Mutants of an antibody Fv against ribosomal protein bL28

The target was large ribosomal subunit protein bL28 from Ehrlichia chaffeensis.

Target sequence: MSRVCDITGQGKSFGNKVSHSNRKTKRAYLVNLHNVTLVSDILNRKFKFKVSSRTLRTVNYKGGLDLYLLNTSSRKLTDKAQKIKKLVKNAVAKGVKVSL

Starting Fv, numbered sequentially along each chain: VH: EVQLVQSGAEVKKPGSSVKVSCKASGGTFRNSYISWVRQAPGQGLEWMGGIIVIDDKTNYAQKFQGRVTITADESTSTAYMELSSLRSEDTAVYYCARFNLLIGYTDSWGQGTLVTVSS VL: NFMLTQPHSVSESPGKTVTISCTRSSGSILYNNIYWYQQRPGSAPTTVIYRNRYRPSGVPDRFSGSIDSSSNSASLTISGLKTEDEADYYCQSYDYKLDILVFGGGTKLTVL

This is the structural model for those sequences.
């Protein structure tokens, strides 16, 4: 699987993506991925992601990266996103204050 | 930059319905959550519901569930709010607001539509 | 459901600093970001703070926001008050479990 969303794993159509663009049969609709920097206020860290517009909309609708991760089933997340979710959960459990 | 222009003021009788339009221009309508917020005279803001345009997915305040219907038409970049079974306490200015799903905040409000419910 | 409670009014002199509180009645404020709107008389609201502390483009940096988990509240702080800041201010939060928006009751700021 070549290009997928860093947070949800959402990607191109299976079996019909533009693999190496030099392949004569490669033609697929591509999920548009955007380079974004999302901030975890709980972790006080920035994370760079390549994400679909759909994922970015959902993250923003849910109030940012921390709230999105806390309110999204781990089964719907990539390993990268699950790791960050675990860090956020552990920080909350340790009583990290968000007094901004 | 998105502008929201709402339909004009309306005078309605109790028991009737009103449908207010909210037309977006100058930006992408598709990446919007359009919410509807009303303000009775001298009162605060009251959220009624909204729609994620691209998903055609709505949510409603419990108070209005069953009386409000929110829709969006991507071909005209217009959102609609219909409130039925009008009562005098529904007299208010009705605003649409666009939460820009790509930047994460409300970047535009319509000018408001006064709906007066009187016999 | 939860409520957001704001003082009914606050006043302060030009050049001074005012803080407007927004207290969440149940559930942690940490898990639901706070947005702040300014509404001048006769006008539609505008966003002055999003996600607790960020300013939209064009909002002066004398507007700032914070949250405090111990009091379960948010604050809008306006420094260097100007007469143009006289307006109603509303806080708002999103409830992810119920998928609803909740507004505070609003605070009238008078600049004397």
């Amino acid at each position: 699987m070549s290009r997928v969303c860093d947070i949800t794993g959402q990607g191109k159509s299976f079996g019909n993506k533009v693999s190496h663009s030099n392949r004569k049969t490669k033609r697929a609709y591509l999920v548009n991925l955007h380079n974004v920097t999302l901030v975890s206020d709980i972790l006080n860290r920035k994370f760079k992601f390549k994400v679909s517009s759909r994922t970015l909309r959902t993250v923003n609708y849910k109030g940012g990266l921390d709230l999105y991760l806390l309110n999204t089933s781990s089964r719907k997340l990539t390993d990268k996103a699950q790791k960050i979710k675990k860090l956020v959960k552990n920080a909350v459990a340790k009583g990290v204050k968000v007094s901004l | 930059e998105v502008q929201l222009v709402q339909s004009g003021a309306e005078v309605k009788k109790p028991g009737s319905s009103v449908k207010v339009s909210c037309k977006a221009s100058g930006g992408t309508f598709r990446n919007s959550y359009i919410s509807w917020v009303r303000q009775a005279p001298g009162q605060g803001l009251e959220w009624m519901g909204g729609i994620i345009v691209i998903d055609d997915k709505t949510n409603y305040a419990q108070k209005f569930q069953g009386r409000v219907t929110i829709t969006a038409d991507e071909s005209t970049s217009t959102a609609y709010m219909e409130l039925s079974s009008l009562r005098s306490e529904d007299t208010a200015v009705y605003y649409c607001a666009r939460f820009n799903l790509l930047i994460g905040y409300t970047d535009s409000w319509g000018q408001g539509t006064l709906v007066t419910v009187s016999s | 459901n939860f409520m957001l409670t704001q003082p009914h009014s606050v006043s302060e002199s030009p050049g001074k600093t005012v803080t407007i509180s927004c207290t969440r009645s149940s559930g942690s404020i940490l898990y639901n970001n706070i947005y702040w709107y300014q509404q001048r008389p006769g006008s539609a609201p505008t966003t002055v703070i999003y996600r607790n502390r960020y300013r939209p483009s064009g909002v002066p940096d004398r507007f700032s926001g914070s949250i405090d988990s111990s009091s379960n509240s948010a604050s809008l702080t306006i420094s260097g008050l100007k007469t143009e800041d006289e307006a109603d201010y509303y806080c708002q939060s999103y409830d992810y479990k119920l998928d609803i928006l909740v507004f505070g009751g609003g605070t009238k700021l008078t600049v004397l």

All structures and changes in binding described here were predicted by computation, and none was measured.

1. VH N31E, VL N32F and VL Y54F together left predicted affinity about the same. VH E31 turned a hydrogen bond with target R57 into a salt bridge, while VL position 32 still only grazed target L67. Lacking the tyrosine hydroxyl, VL F54 gave up a hydrogen bond to target D41 and rested against V39 and D41. The salt bridge from VL R53 to D41 also disappeared, so gains and losses may have cancelled.

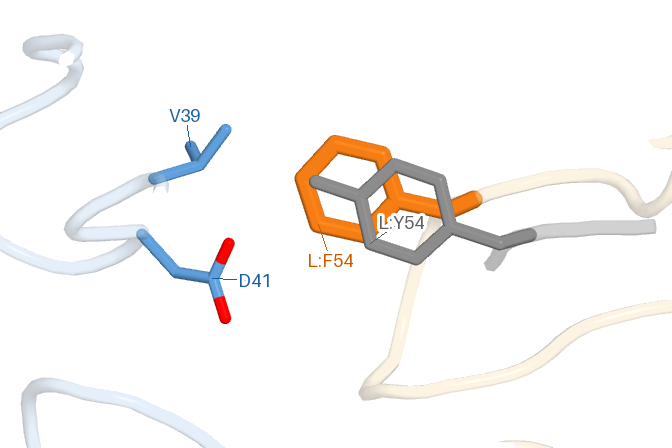
VL Y54F beside target V39 and D41, with the old side chain in gray, the new one in orange and target residues in blue. In every panel, a dashed line is a polar contact in that particular model; the text counts only contacts that most of the models share.

2. With VL D99W, predicted affinity was essentially unchanged. Aspartate at this CDR-L3 position had hydrogen-bonded to target Y61, and tryptophan kept such a bond while adding packing. However, VH Y33 and VH N59 lost their contacts with Y61, suggesting that the larger ring merely redistributed the hold on it.

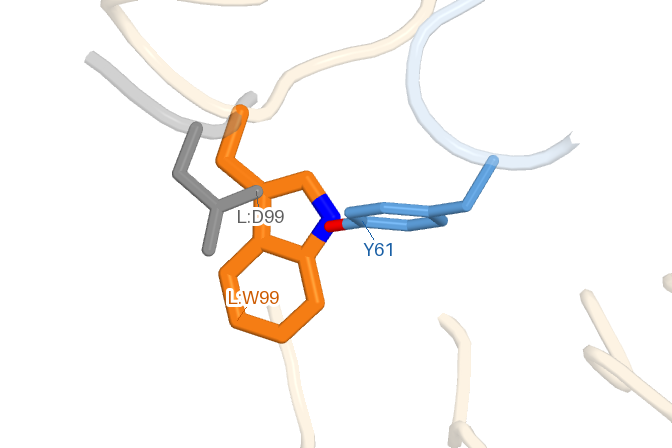
VL D99W next to target Y61.

3. The mutant carrying VH I103H, VL L30F and VL R53F came out level with the parent sequence in the prediction. VL F53 exchanged a salt bridge with target D41 for packing along D41, V98, S99 and L100. VL F30 reached target K97 as well as V98, and VH position 103 stayed at the fringe of target N60. More aromatic contact with the target's C-terminal tail brought no net benefit in this combination.

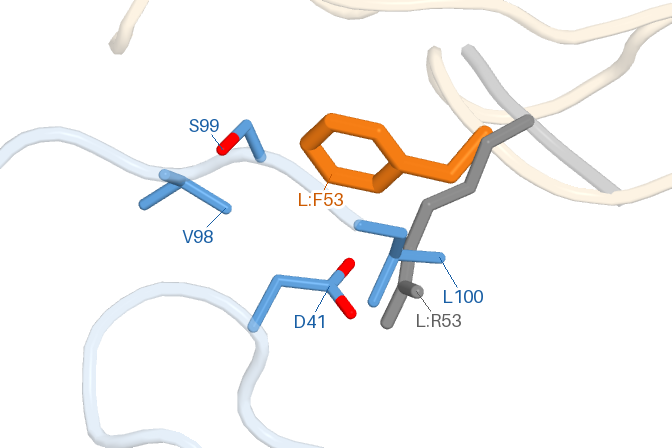
VL R53F with target D41, V98, S99 and L100.

4. VL R53N made little difference to predicted affinity. The shorter, neutral side chain in CDR-L2 lost the salt bridge to target D41, but stayed against target L100 and hydrogen-bonded to its backbone. The charge pair therefore appeared replaceable.

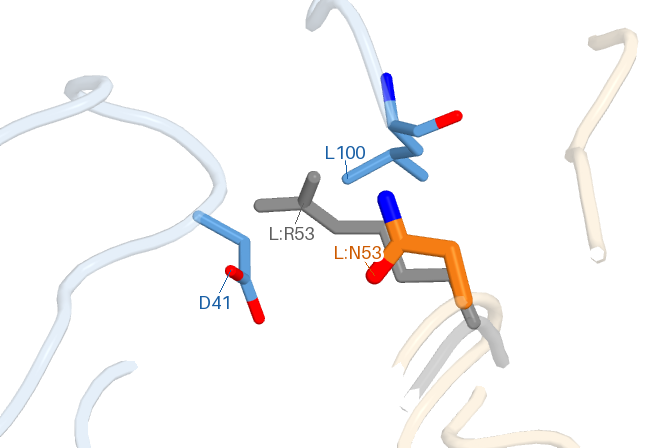
VL R53N near target D41 and L100.

5. Predicted affinity held steady with VL Y31G. The CDR-L1 tyrosine had lain against L70 and V92 in the target's helices, whereas glycine only brushed target L67 and N71. New contacts elsewhere, including hydrogen bonding from VL R53 to target S99, may have compensated, but it was unclear why removing a whole ring cost so little.

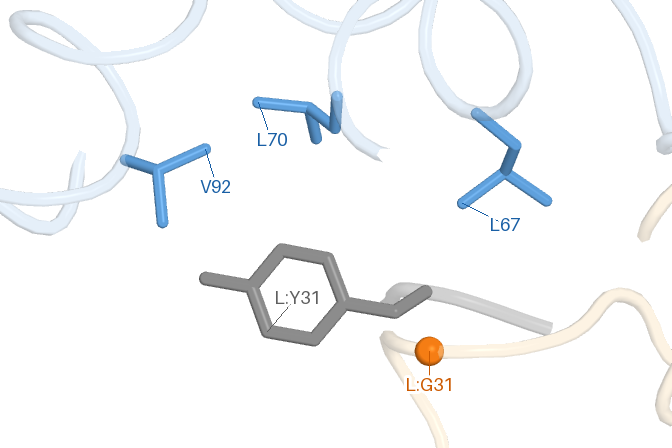
VL Y31G with target L67, L70 and V92.

6. VH N31D left predicted affinity about where it was. In CDR-H1, the hydrogen bond to target R57 became a salt bridge, as suits a carboxylate facing arginine. VH R30 also came close to R57, and repulsion between these positive charges may have offset the new pairing.

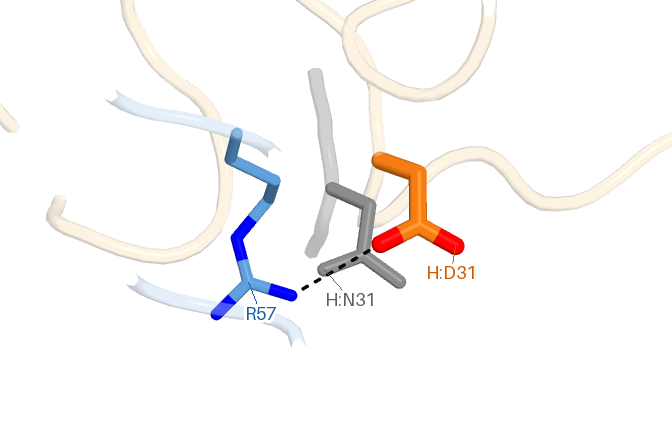
VH N31D beside target R57.

7. For VL R51K, predicted affinity was slightly lower. The CDR-L2 arginine had packed against G63 in a target loop, while lysine made only glancing contact with G63 and N60. A flat guanidinium group may cover the exposed backbone of a glycine better than the narrow tip of lysine does.

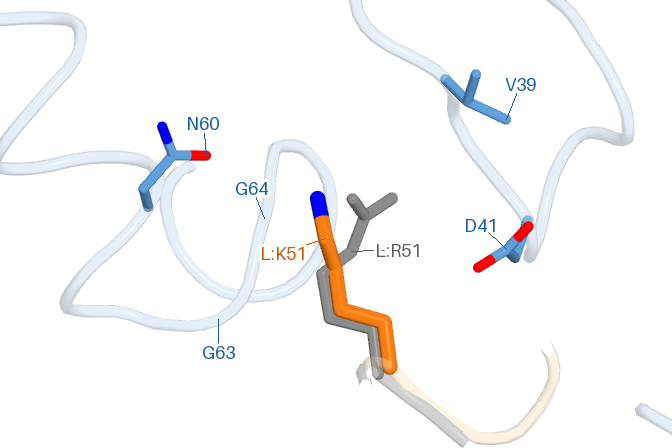
VL R51K among target V39, D41, N60, G63 and G64.

8. VL N33M produced no clear change in predicted affinity. Asparagine in CDR-L1 had hydrogen-bonded to the backbone of target G63 and packed against G63 and L67. Methionine lost that bond and lay against target D41 and G63, while the backbone hydrogen bond between VH L102 and target N60 also went. New contacts from VL Y31 to target I42 and V92 may have balanced these losses.

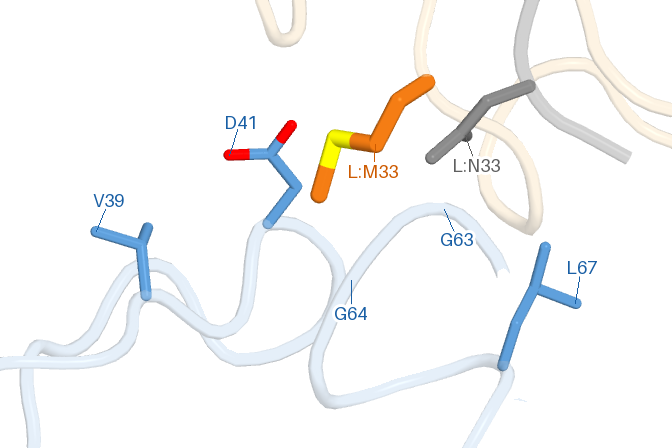
VL N33M with target V39, D41, G63, G64 and L67.

9. VL R53T came out neither ahead nor behind in the prediction. Threonine gave up the salt bridge to target D41 and settled against V98, S99 and L100 of the tail. As with phenylalanine and asparagine, contact with the tail seemed able to stand in for the charge.

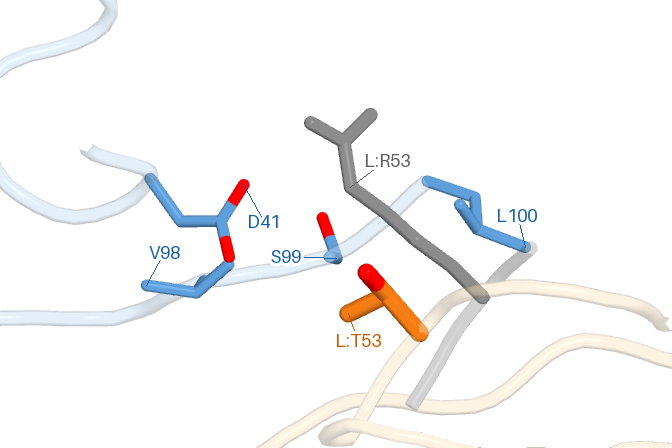
VL R53T alongside target D41, V98, S99 and L100.

10. With VL Y96T, predicted affinity stayed close to that of the parent sequence. The smaller CDR-L3 residue preserved the packing against target N71 and added a hydrogen bond to it, although VL L30 and VL Y31 lost contact with target V98 and V92, respectively. An aromatic ring did not appear necessary here.

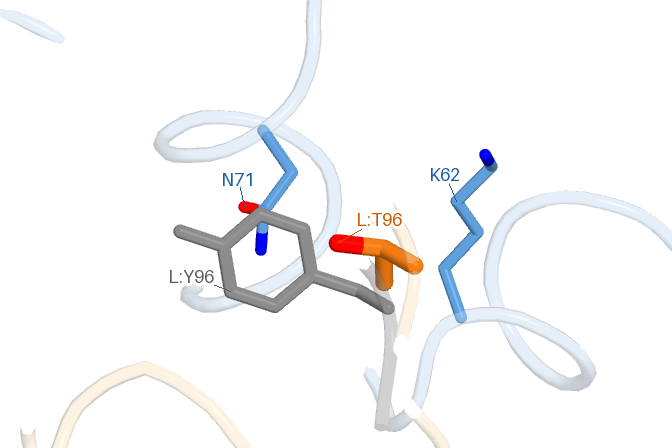
VL Y96T near target K62 and N71.

11. VL I100V had no appreciable effect on predicted affinity. Neither side chain made lasting contact with the target from this CDR-L3 position. Hydrogen bonding to target Y61 shifted from VH N59 and VL D99 to VL Y94, apparently an even exchange.

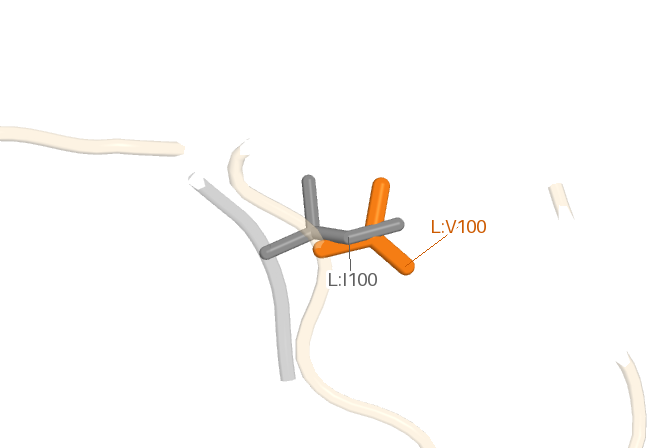
VL I100V, with no target residue close enough to be drawn.

12. VH N31D, VH L102F and VL N32V together increased predicted affinity, and this mutant became the parent sequence. Leucine in CDR-H3 had packed against target L56 alone, whereas phenylalanine spread across S53, L56 and R57 on the helix and kept the backbone hydrogen bond to N60. VH D31 formed a salt bridge with target R57, and VL V32 remained only marginally in touch with target L67. Broader coverage of the helix beside a charge pair was a plausible explanation, but no single mutation could be credited, and VH N31D alone had been neutral.

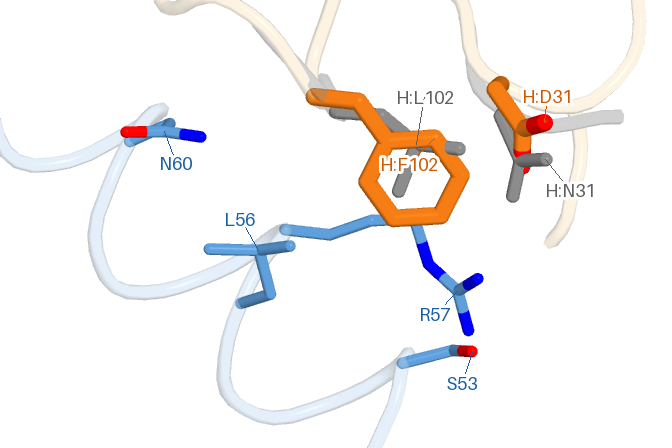
VH L102F and VH N31D with target S53, L56, R57 and N60.

13. With VH I54E, predicted affinity decreased sharply. The CDR-H2 isoleucine had packed against target R57. Glutamate formed salt bridges with target R54 and R57, but that packing went, and VH F102 lost its contacts with S53 and R57 too. The position probably needed a nonpolar surface against the arginine, and the charge pairs may not have repaid the cost of stripping water from a carboxylate.

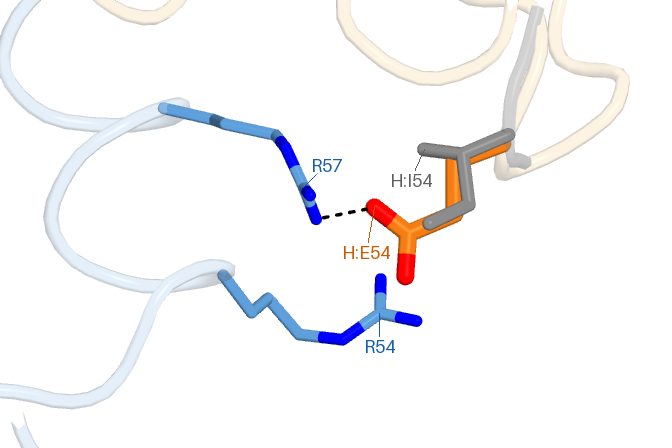
VH I54E beside target R54 and R57.

14. VL Y96N came out ahead in the prediction and was carried forward. In the parent sequence, tyrosine had hydrogen-bonded to the backbone of target K62 and packed against K62, L67 and N71. Asparagine let go of L67, retained the rest and added a hydrogen bond to the K62 side chain. A compact amide engaging both parts of that lysine may explain the gain. Threonine, which had been neutral in the earlier background, had bonded to N71 instead.

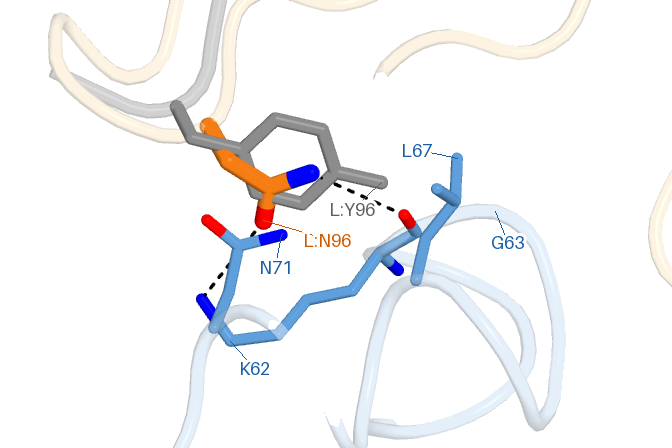
VL Y96N among target K62, G63, L67 and N71.

15. Predicted affinity was lower for VL Y94Q. The CDR-L3 tyrosine had rested against target Y61 and K62, while glutamine scarcely reached Y61. Nearby VL N96 also lost its side-chain hydrogen bond to K62 and its packing against K62 and N71. The ring thus seemed both to supply contact surface and to help position its neighbor.

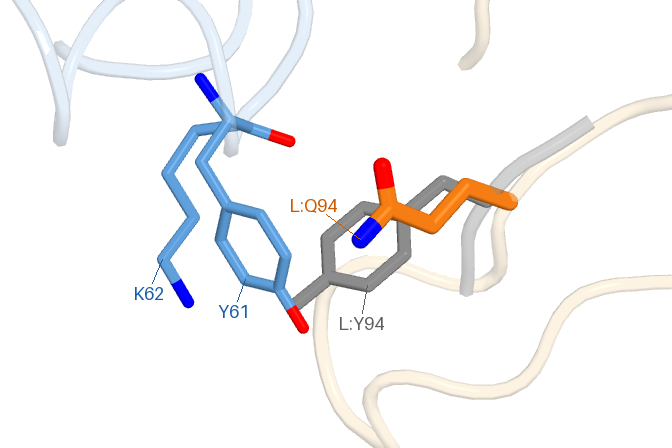
VL Y94Q next to target Y61 and K62.

16. VH F102L, a return to the starting residue, left predicted affinity about the same, and the parent sequence kept phenylalanine. Leucine lost the contacts with target S53 and R57 but preserved the packing against L56 and the backbone hydrogen bond to N60. The ring's wider reach was dispensable in this background, which cautioned against attributing the gain of mutant 12 to it alone.

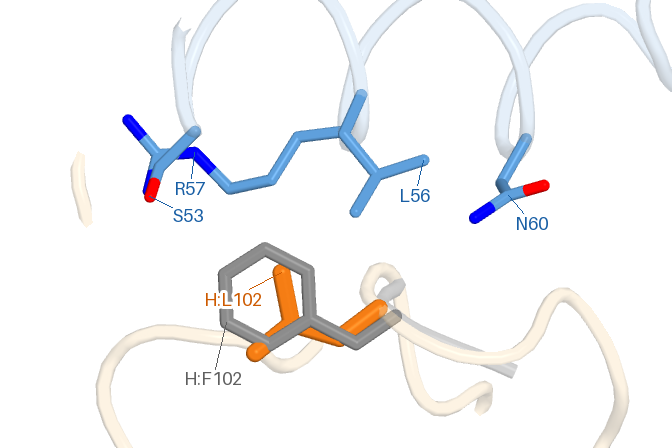
VH F102L with target S53, L56, R57 and N60.

17. VL N33A slightly increased predicted affinity and was retained. Asparagine had hydrogen-bonded to the backbone of target G63 and touched L67, whereas alanine simply sat against G63. A methyl group may fit this loop without the cost of burying a polar amide. Methionine had brought no gain in the earlier background, so small size may have mattered as well.

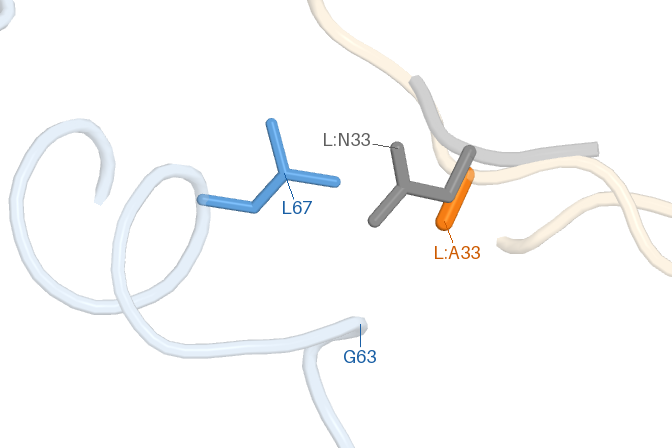
VL N33A beside target G63 and L67.

Mutant 17 was the best design overall, with a predicted affinity far higher than that of the starting Fv and a confidently modelled interface. It carried VH N31D, VH L102F, VL N32V, VL N33A and VL Y96N.

Final Fv: VH: EVQLVQSGAEVKKPGSSVKVSCKASGGTFRDSYISWVRQAPGQGLEWMGGIIVIDDKTNYAQKFQGRVTITADESTSTAYMELSSLRSEDTAVYYCARFNLFIGYTDSWGQGTLVTVSS VL: NFMLTQPHSVSESPGKTVTISCTRSSGSILYVAIYWYQQRPGSAPTTVIYRNRYRPSGVPDRFSGSIDSSSNSASLTISGLKTEDEADYYCQSYDNKLDILVFGGGTKLTVL

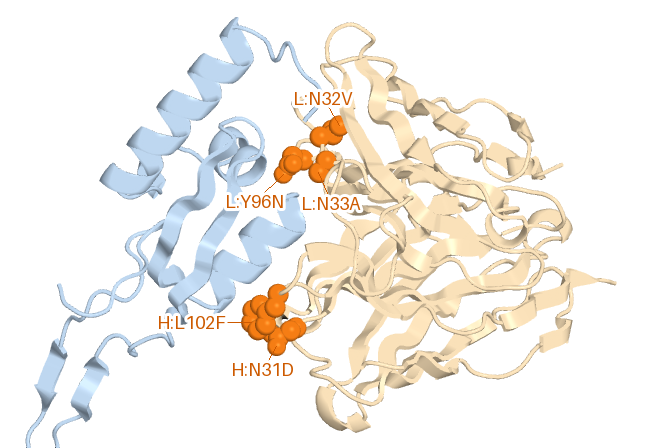
The whole final complex, with the target in pale blue, the binder in pale orange and the side chains that differ from the start as orange spheres.

The predictions favored a binder that covered the target's helical stretch from S53 to Y61 with nonpolar side chains and placed polar partners around them. VH I54, L101 and F102 packed against target R57, while VH Y33, VH I52, VH L101 and VL Y94 surrounded target Y61, which also hydrogen-bonded to VH N59 and VL D99. Target N60 was held by VH F99 and by backbone hydrogen bonds from VH positions 101 and 102, the latter accepting either leucine or phenylalanine. VH D31 and D55 paired with target R57 and R54, respectively, although the acid at VH position 31 gave no predicted gain by itself.

Around target K62, G63 and N71, the predictions favored an aromatic ring at VL position 94, a short amide at VL position 96 and, by slight margins, alanine at VL position 33 and arginine over lysine at VL position 51. VL positions 31, 53 and 99 were more permissive, accepting very different side chains in the starting background.

The changes to avoid, according to the predictions, were those that traded packing for polarity at VL Y94 and, above all, at VH I54, where glutamate greatly lowered predicted affinity despite forming salt bridges with the target's arginines.